# Antibody swaps at the surface of a tetratricopeptide repeat protein

The target was a tetratricopeptide repeat protein from Pseudomonadota, possibly a single domain of it. The site took in several helices and the loops between them.

Target sequence: MRNWPQESKQALRLLAAARYFLPEALDCPADLERGYHTALRLGECPAALDALEQIGYLHSGHETEAHFWKELYYAAQQMGLPEHALRYQEQIRIISAMLRMQG

Starting antibody Fv: VH: DVQLVESGGGLVQPGGSRKLSCSASGFDLFFYRIHWVRQAPEKGLEWVAYILELPEIQYYADTVKGRFTISRDDPKNTLFLQMTSLRSEDTAMYYCVRLRPNSSGQPEDFWGQGTTLTVSS VL: DIVMTQATSSVPVTPGESVSISCRSSKSLVTSKGINYLYWFLQRPGQSPQLLIYRAKYLFSGVPDRFSGSGSGTAFTLTISRLEAEDVGVYYCMQTYMNPLTFGAGTKLELK

Backbone model:
């Protein structure tokens, strides 16, 4: 197990916690979810983020999905990835609009 | 062969403690999220606890928060549920459950056979 | 938490008849891609729950085709055609759309 810098530890925690906000038995390619787990084990934050992003696009739901994208948004900020953060902010906006239309 | 085996149940007095085990075989525990689920006598199923791939990230049902601790021993491919301050309402069959979709769309869910905890004077 | 409701707790049955069991969720379980994260289990006396139907309508491997699932969003039905004596037990619905996992209270099928 690697000894990560404090900022990498925070991003890794956000990436691990984000999976909680997606369906547990999500229909996605098995190698994608295995890739996510491997990236977490190795502390490879960019690989974990990219895998989670792809998994997230396969899921669409209620306010819980917004929490998922918020975790990714904060992780991208911690990692200094502004283009990623903008994409996740857009997903949050889309979900919020959808929830208002259903309401 | 994929298998989940729960153990460690039995009779415990109120206020007591007990540690349950879930031994996994046929797969690497690290790559799966395993839940503890319980079933009280003549009642339905209740989710209890869940631990993420990072052991410091754990989730609990409100009914057990502060009393139960989930943990894992990856070299032994084993999950644990440490229970303290036990109450009569904790009496149940305890299962560990693996849920994961596969690429063909069929779930690969597995339930252990369960271990019974009885909390009684 | 998503509340899962099975309004009927027990149904007396006779082999050969058809039976339907209902399940409702407090929130929609369907994604924009049409996937419903709703599962049906049978628990026979003294056994662990066993999967029957996944994603609301798909029959799990090895489960007889007299079992079928229907519904979407917040309302779901499990139907057993030409019921057999071995089909008695408690039927649970479960959602995996949002953690934590939540279950209906169960519907028991008992022989008359």
């Amino acid at each position: 197990m690697r000894n990560w810098p404090q900022e990498s530890k925070q991003a890794l925690r956000l990436l691990a916690a984000a999976r909680y906000f997606l369906p547990e038995a999500l229909d996605c390619p098995a190698d994608l979810e295995r890739g996510y787990h491997t990236a977490l084990r190795l502390g490879e934050c960019p690989a974990a983020l990219d895998a989670l992003e792809q998994i997230g696009y396969l899921h669409s739901g209620h306010e819980t999905e917004a929490h998922f994208w918020k975790e990714l948004y904060y992780a991208a900020q911690q990692m200094g990835l502004p283009e990623h953060a903008l994409r996740y902010q857009e997903q949050i906006r889309i979900i919020s609009a959808m929830l208002r239309m259903q309401g | 062969d994929v298998q989940l085996v729960e153990s460690g149940g039995g009779l415990v007095q109120p206020g007591g403690s007990r540690k349950l085990s879930c031994s996994a075989s046929g797969f690497d525990l690290f790559f799966y999220r395993i839940h503890w689920v319980r079933q009280a006598p003549e009642k339905g199923l209740e989710w209890v606890a869940y631990i993420l791939e990072l052991p410091e990230i754990q989730y609990y049902a409100d009914t057990v928060k502060g009393r139960f601790t989930i943990s894992r021993d990856d070299p032994k491919n084993t999950l644990f549920l440490q229970m303290t301050s036990l109450r009569s309402e904790d009496t149940a069959m305890y299962y560990c459950v693996r849920l994961r979709p596969n690429s063909s769309g069929q779930p690969e869910d597995f339930w252990g056979q369960g271990t019974t905890l009885t909390v009684s004077s | 938490d998503i509340v899962m409701t099975q309004a009927t707790s027990s149904v007396p049955v006779t082999p050969g008849e058809s039976v339907s069991i209902s399940c409702r969720s407090s929130k929609s379980l369907v994604t924009s891609k049409g996937i419903n994260y709703l599962y049906w289990f049978l628990q026979r006396p003294g056994q662990s729950p066993q999967l029957l139907i996944y994603r609301a309508k798909y029959l799990f491997s090895g489960v007889p085709d007299r079992f079928s699932g229907s519904g979407s969003g917040t309302a779901f039905t499990l139907t057993i055609s030409r019921l057999e004596a071995e089909d008695v037990g408690v039927y649970y619905c479960m959602q995996t759309y949002m953690n934590p996992l939540t279950f209906g209270a169960g519907t028991k099928l008992e022989l008359k």

Structures were computed, as was every judgment of whether a swap raised, lowered or preserved binding; nothing was measured. Numbering runs sequentially along each chain, without an antibody numbering scheme. Binder residues are marked VH or VL, and the others belong to the target. Each step was made on, and compared with, the parent sequence, meaning the best design so far.

## CDR-H3 and its neighbors

The first step was VH N102S, where the asparagine only brushed target Asp27 and Cys28. The predicted verdict was neutral for binding. The serine formed a backbone-to-backbone hydrogen bond with Leu26, which needs no particular side chain and brought no evident gain.

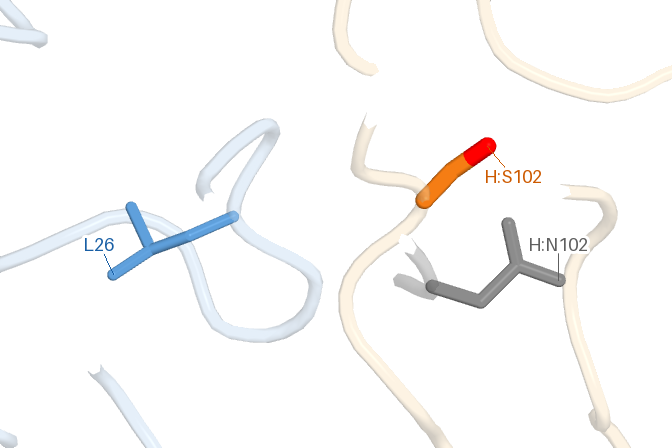
VH N102S near target Leu26, with the old side chain gray, the new one orange and target residues blue. Dashes in these pictures mark polar contacts in a single prediction; only those that persist from model to model count as bonds in the text.

Next came VH P101L/VL S32T. The proline packed against Ala25, and the serine hydrogen-bonded to Ser60. Compared with the parent sequence, the pair gave equivalent predicted binding. Threonine kept a hydroxyl and the bond, while leucine only grazed Ala25 and Leu26, so its extra bulk apparently found little use.

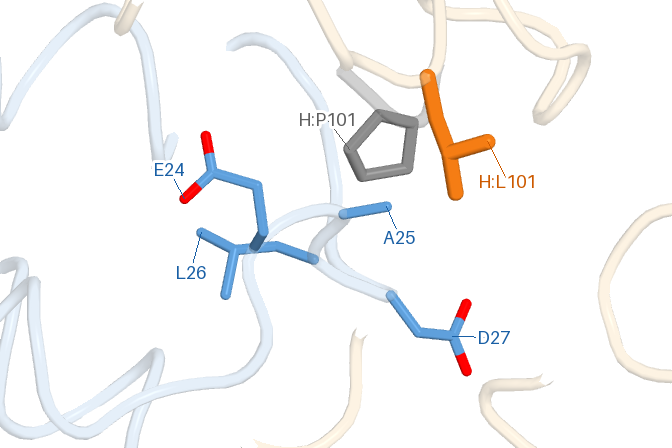
VH P101L beside target Glu24, Ala25, Leu26 and Asp27.

VH Y32H replaced a tyrosine with no consistent target contact. The computed call was no real change in binding. Histidine scarcely reached His37, suggesting a peripheral position, although VH Arg33 lost its packing on Glu24 and VL Ser32 its bond to Ser60.

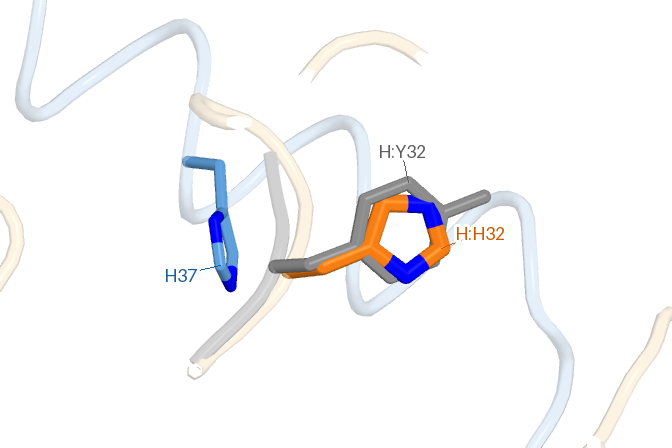
VH Y32H near target His37.

VH R100K/G105Q changed an arginine lying near the similarly charged Arg34, plus a glycine with no lasting contact. Applied to the parent sequence, it was predicted to be binding-neutral. Lysine kept the positive charge and only skimmed Ala25, and glutamine found no partner, so neither seemed to add anything.

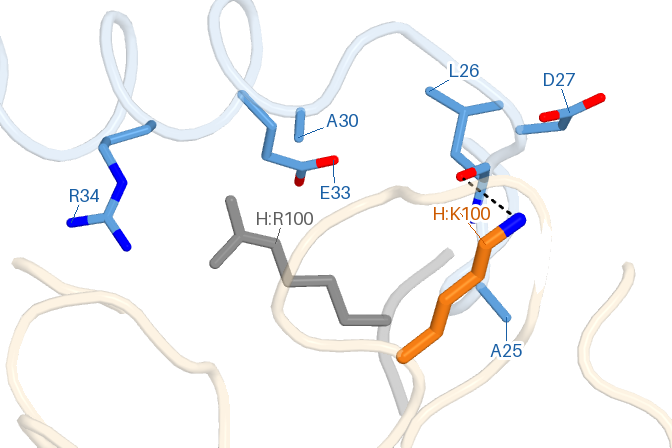
VH R100K with target Ala25 through Asp27, Ala30, Glu33 and Arg34.

## Around target Tyr20

VH Y59V shortened a tyrosine that packed against Tyr20. The predicted verdict was strongly destabilizing for binding. No reliable pose emerged, so the new contacts were unknown. A short, branched valine probably could not replace the broad face that a ring offers another ring.

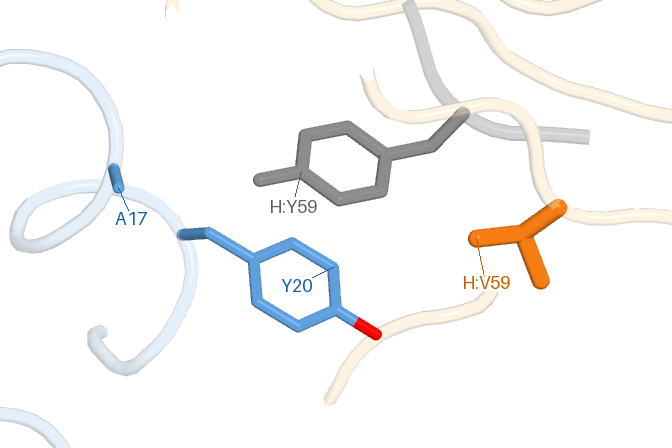
VH Y59V with target Ala17 and Tyr20.

VL N99F replaced an asparagine that packed on Tyr20 and hydrogen-bonded to both its backbone and Glu24. Against the parent sequence, it gave far looser predicted binding, and the complex could not be modelled with confidence. Phenylalanine's side chain cannot make those bonds and may have been too large for this polar spot.

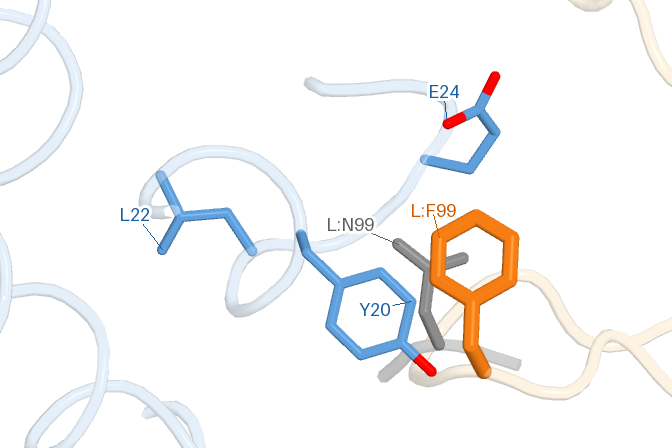
VL N99F with target Tyr20, Leu22 and Glu24.

## The Glu24 to Asp27 loop and its flanks

In VH P101T/VL I35T, the outgoing proline rested on Ala25 and the isoleucine on Asp27. The computed call was enhanced binding, and this became the parent sequence. Both threonines kept that packing and added a hydrogen bond, VH Thr101 to the Leu26 backbone and VL Thr35 to Asp27. VL Thr31 and VL Tyr37 also gained packing on His59. Small hydroxyl side chains plausibly suited the loop's polar groups, though neither swap was tested alone.

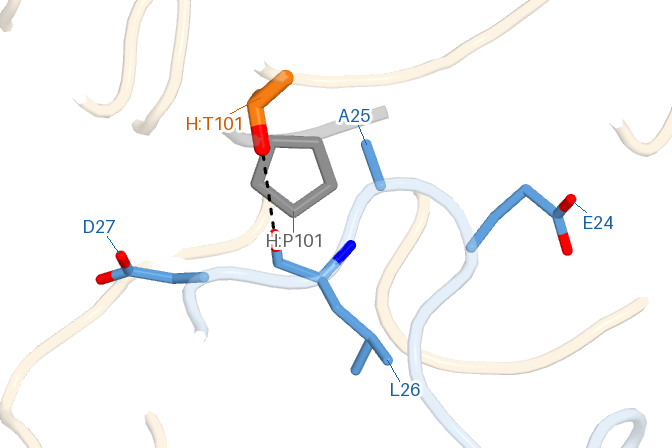
VH P101T beside target Glu24, Ala25, Leu26 and Asp27.

VH L54I/Y59H altered the leucine against Leu12 and Ala16 and the tyrosine against Tyr20. Applied to the parent sequence, it was binding-neutral in the prediction. Both replacements kept those contacts. Histidine's tolerance, where valine had cost so much, suggested that VH position 59 needed a flat ring more than tyrosine specifically.

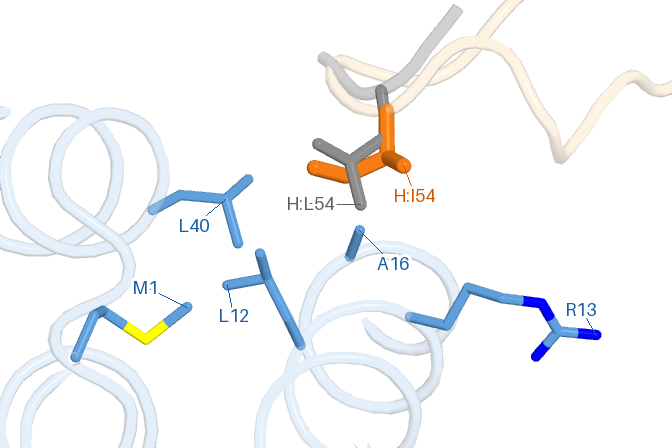
VH L54I with target Leu12, Arg13, Ala16 and Leu40.

VH S103D/VL T96K changed a serine that just reached Ala30 and a threonine that packed on Glu24 and bonded to it backbone to backbone. The predicted verdict was destabilizing for binding. Lysine kept the backbone bond and packed on Ala25, while aspartate made a backbone bond with Leu26. However, VH Arg33 lost its Glu33 salt bridge and its contacts with Arg19 and His37. That disturbance may explain the loss, which could not be assigned to either swap.

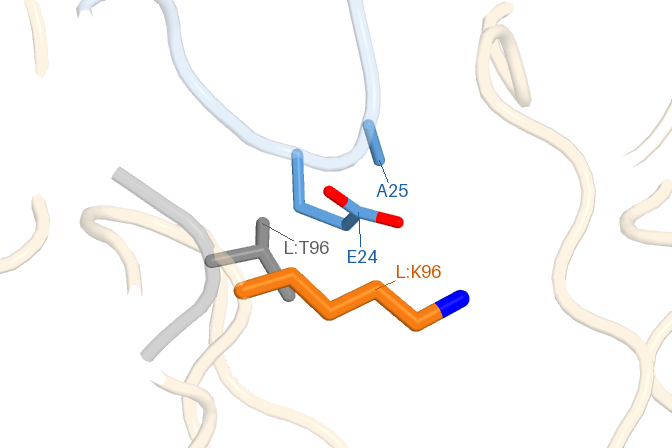
VL T96K with target Glu24 and Ala25.

VL R55I/M98H replaced an arginine that salt-bridged Asp27 and bonded to the Ala25 and Leu26 backbone, along with a methionine lying on Thr64. Relative to the parent sequence, predicted binding was much looser, with no trustworthy pose. Isoleucine offers neither charge nor side-chain hydrogen bonds, making it the likelier cause, but the histidine could have contributed.

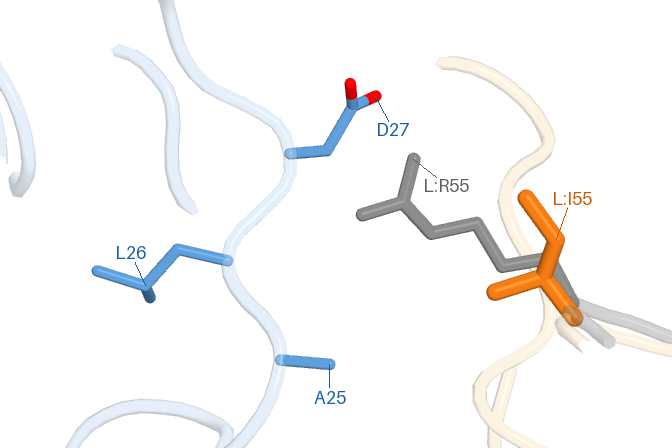
VL R55I with target Ala25, Leu26 and Asp27.

## The helical face and CDR-L contacts

VH L52D swapped a leucine in marginal contact with Ala16, Ala17 and Tyr20. The computed call was enhanced binding, so the aspartate was carried forward. It too made only faint contacts, with Ala16, Arg19 and Leu40, while the VH Asp28 salt bridge to Arg41 and the VH Arg33 bond to His37 disappeared. The contacts did not explain the gain. One possibility was that a negative charge eased the closeness of VH Arg33 and target Arg19.

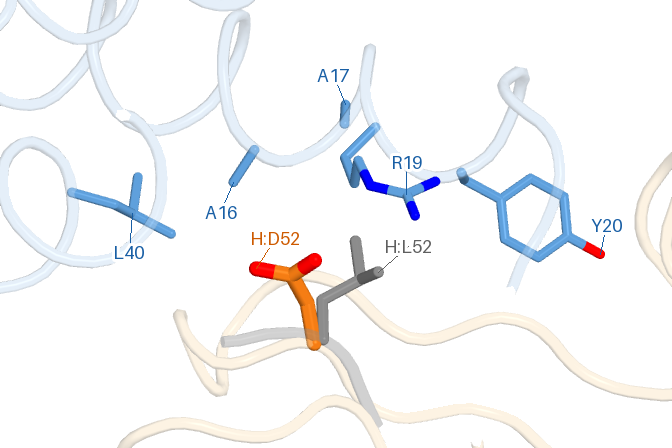
VH L52D with target Ala16, Ala17, Arg19, Tyr20 and Leu40.

VH F31Y/VL T96A changed a phenylalanine against Arg41 and the threonine that packed on and bonded to Glu24. Applied to the parent sequence, it was predicted to leave binding about the same. Tyrosine packed on His37 instead, and alanine retained the backbone-to-backbone bond with Glu24. The threonine side chain therefore looked dispensable, although lysine had kept that bond too, so the bond alone guaranteed nothing.

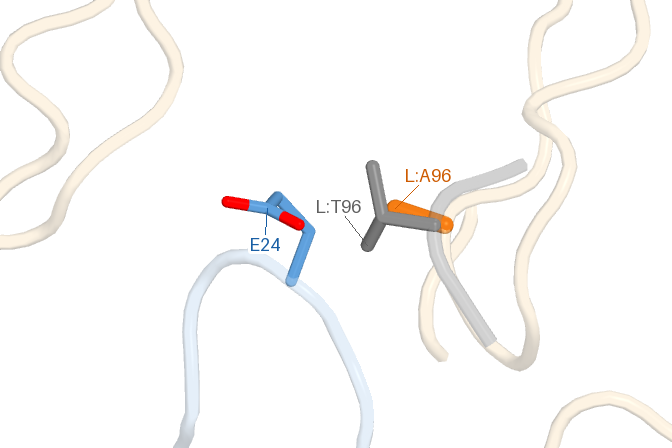
VL T96A beside target Glu24.

VH F30E/VL K33N replaced another phenylalanine against Arg41 and a lysine that hardly reached Leu58. The predicted verdict was stabilizing for binding, and the pair joined the parent sequence. Asparagine hydrogen-bonded to the Asp27 backbone, whereas glutamate made no stable contact, even with Arg41. The extra bond to the loop was a plausible reason, but the two swaps were never separated.

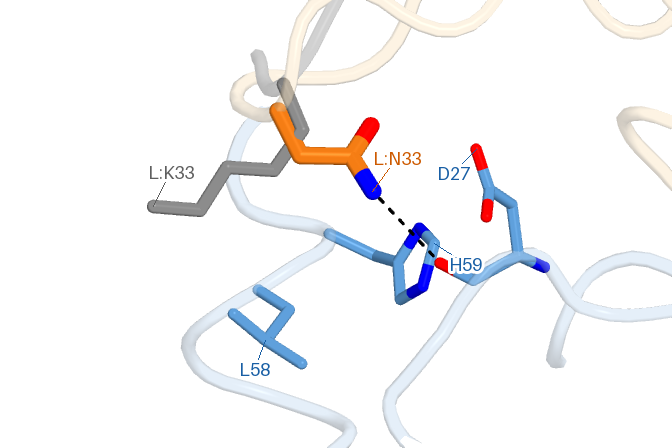
VL K33N with target Asp27, Leu58 and His59.

## The tip of CDR-H2

VH L54G removed a side chain that by then packed against Trp4, Arg13 and Ala16. Compared with the parent sequence, it produced looser predicted binding. Glycine only grazed Leu40. VH Pro55 picked up packing on Leu12 and Ala16, but VH Arg33 lost its Glu33 salt bridge and VH His35 its packing on Glu24. Since isoleucine had been tolerated, the position probably needed hydrophobic bulk.

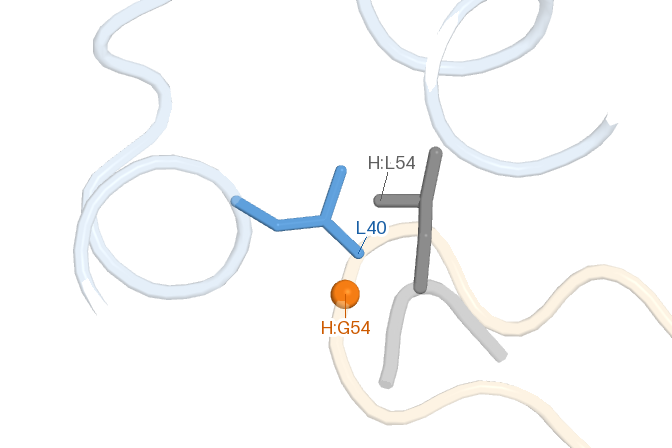
VH L54G near target Leu40, with the old binder laid onto the new pose.

VH I57L changed an isoleucine resting on Arg13, Ala16 and Ala17. The computed call was essentially unchanged binding, and the parent sequence stayed. Leucine gave up Arg13 but still covered both alanines, which was apparently enough.

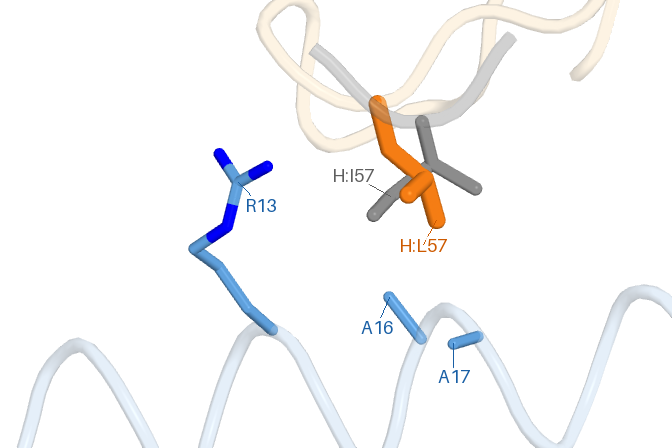
VH I57L with target Arg13, Ala16 and Ala17.

## What this target wants from a binder

The best design carried VH F30E/L52D/P101T and VL K33N/I35T. Its predicted binding was far better than that of the starting antibody, with moderate confidence in the modelled interface.

Final sequence: VH: DVQLVESGGGLVQPGGSRKLSCSASGFDLEFYRIHWVRQAPEKGLEWVAYIDELPEIQYYADTVKGRFTISRDDPKNTLFLQMTSLRSEDTAMYYCVRLRTNSSGQPEDFWGQGTTLTVSS VL: DIVMTQATSSVPVTPGESVSISCRSSKSLVTSNGTNYLYWFLQRPGQSPQLLIYRAKYLFSGVPDRFSGSGSGTAFTLTISRLEAEDVGVYYCMQTYMNPLTFGAGTKLELK

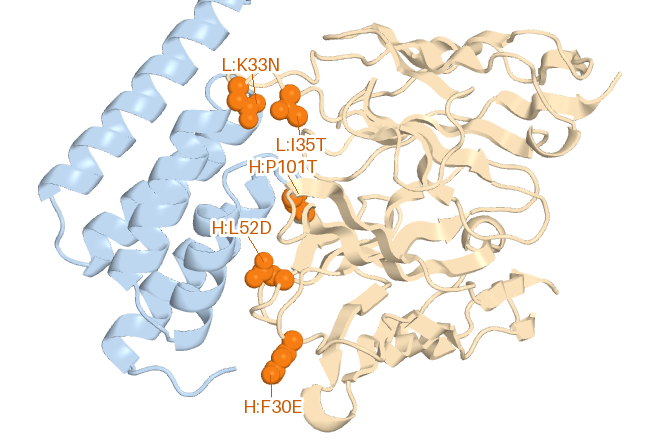
The final complex, with the target pale blue, the binder pale orange and the side chains changed from the start as orange spheres.

The predictions favored compact hydrogen-bonding side chains along the target's Glu24 to Asp27 loop: threonine at VH 101 and VL 35, and asparagine at VL 33, all introduced in paired swaps. They also favored keeping VL Arg55 against Asp27, and VH Arg33 salt-bridged to Glu24 and Glu33. VH His35 held Glu24 as well, though it was never varied.

On the helices, the models favored a ring at VH 59 and asparagine at VL 99 for Tyr20, leucine or isoleucine at VH 54 and 57 around Ala16, and aspartate over leucine at VH 52.

The predictions argued against shrinking VH 54 to glycine or VH 59 to valine, and against a bulky aromatic at VL 99. On evidence from pairs only, they also disfavored stripping the charge from VL 55, or combining lysine at VL 96 with aspartate at VH 103.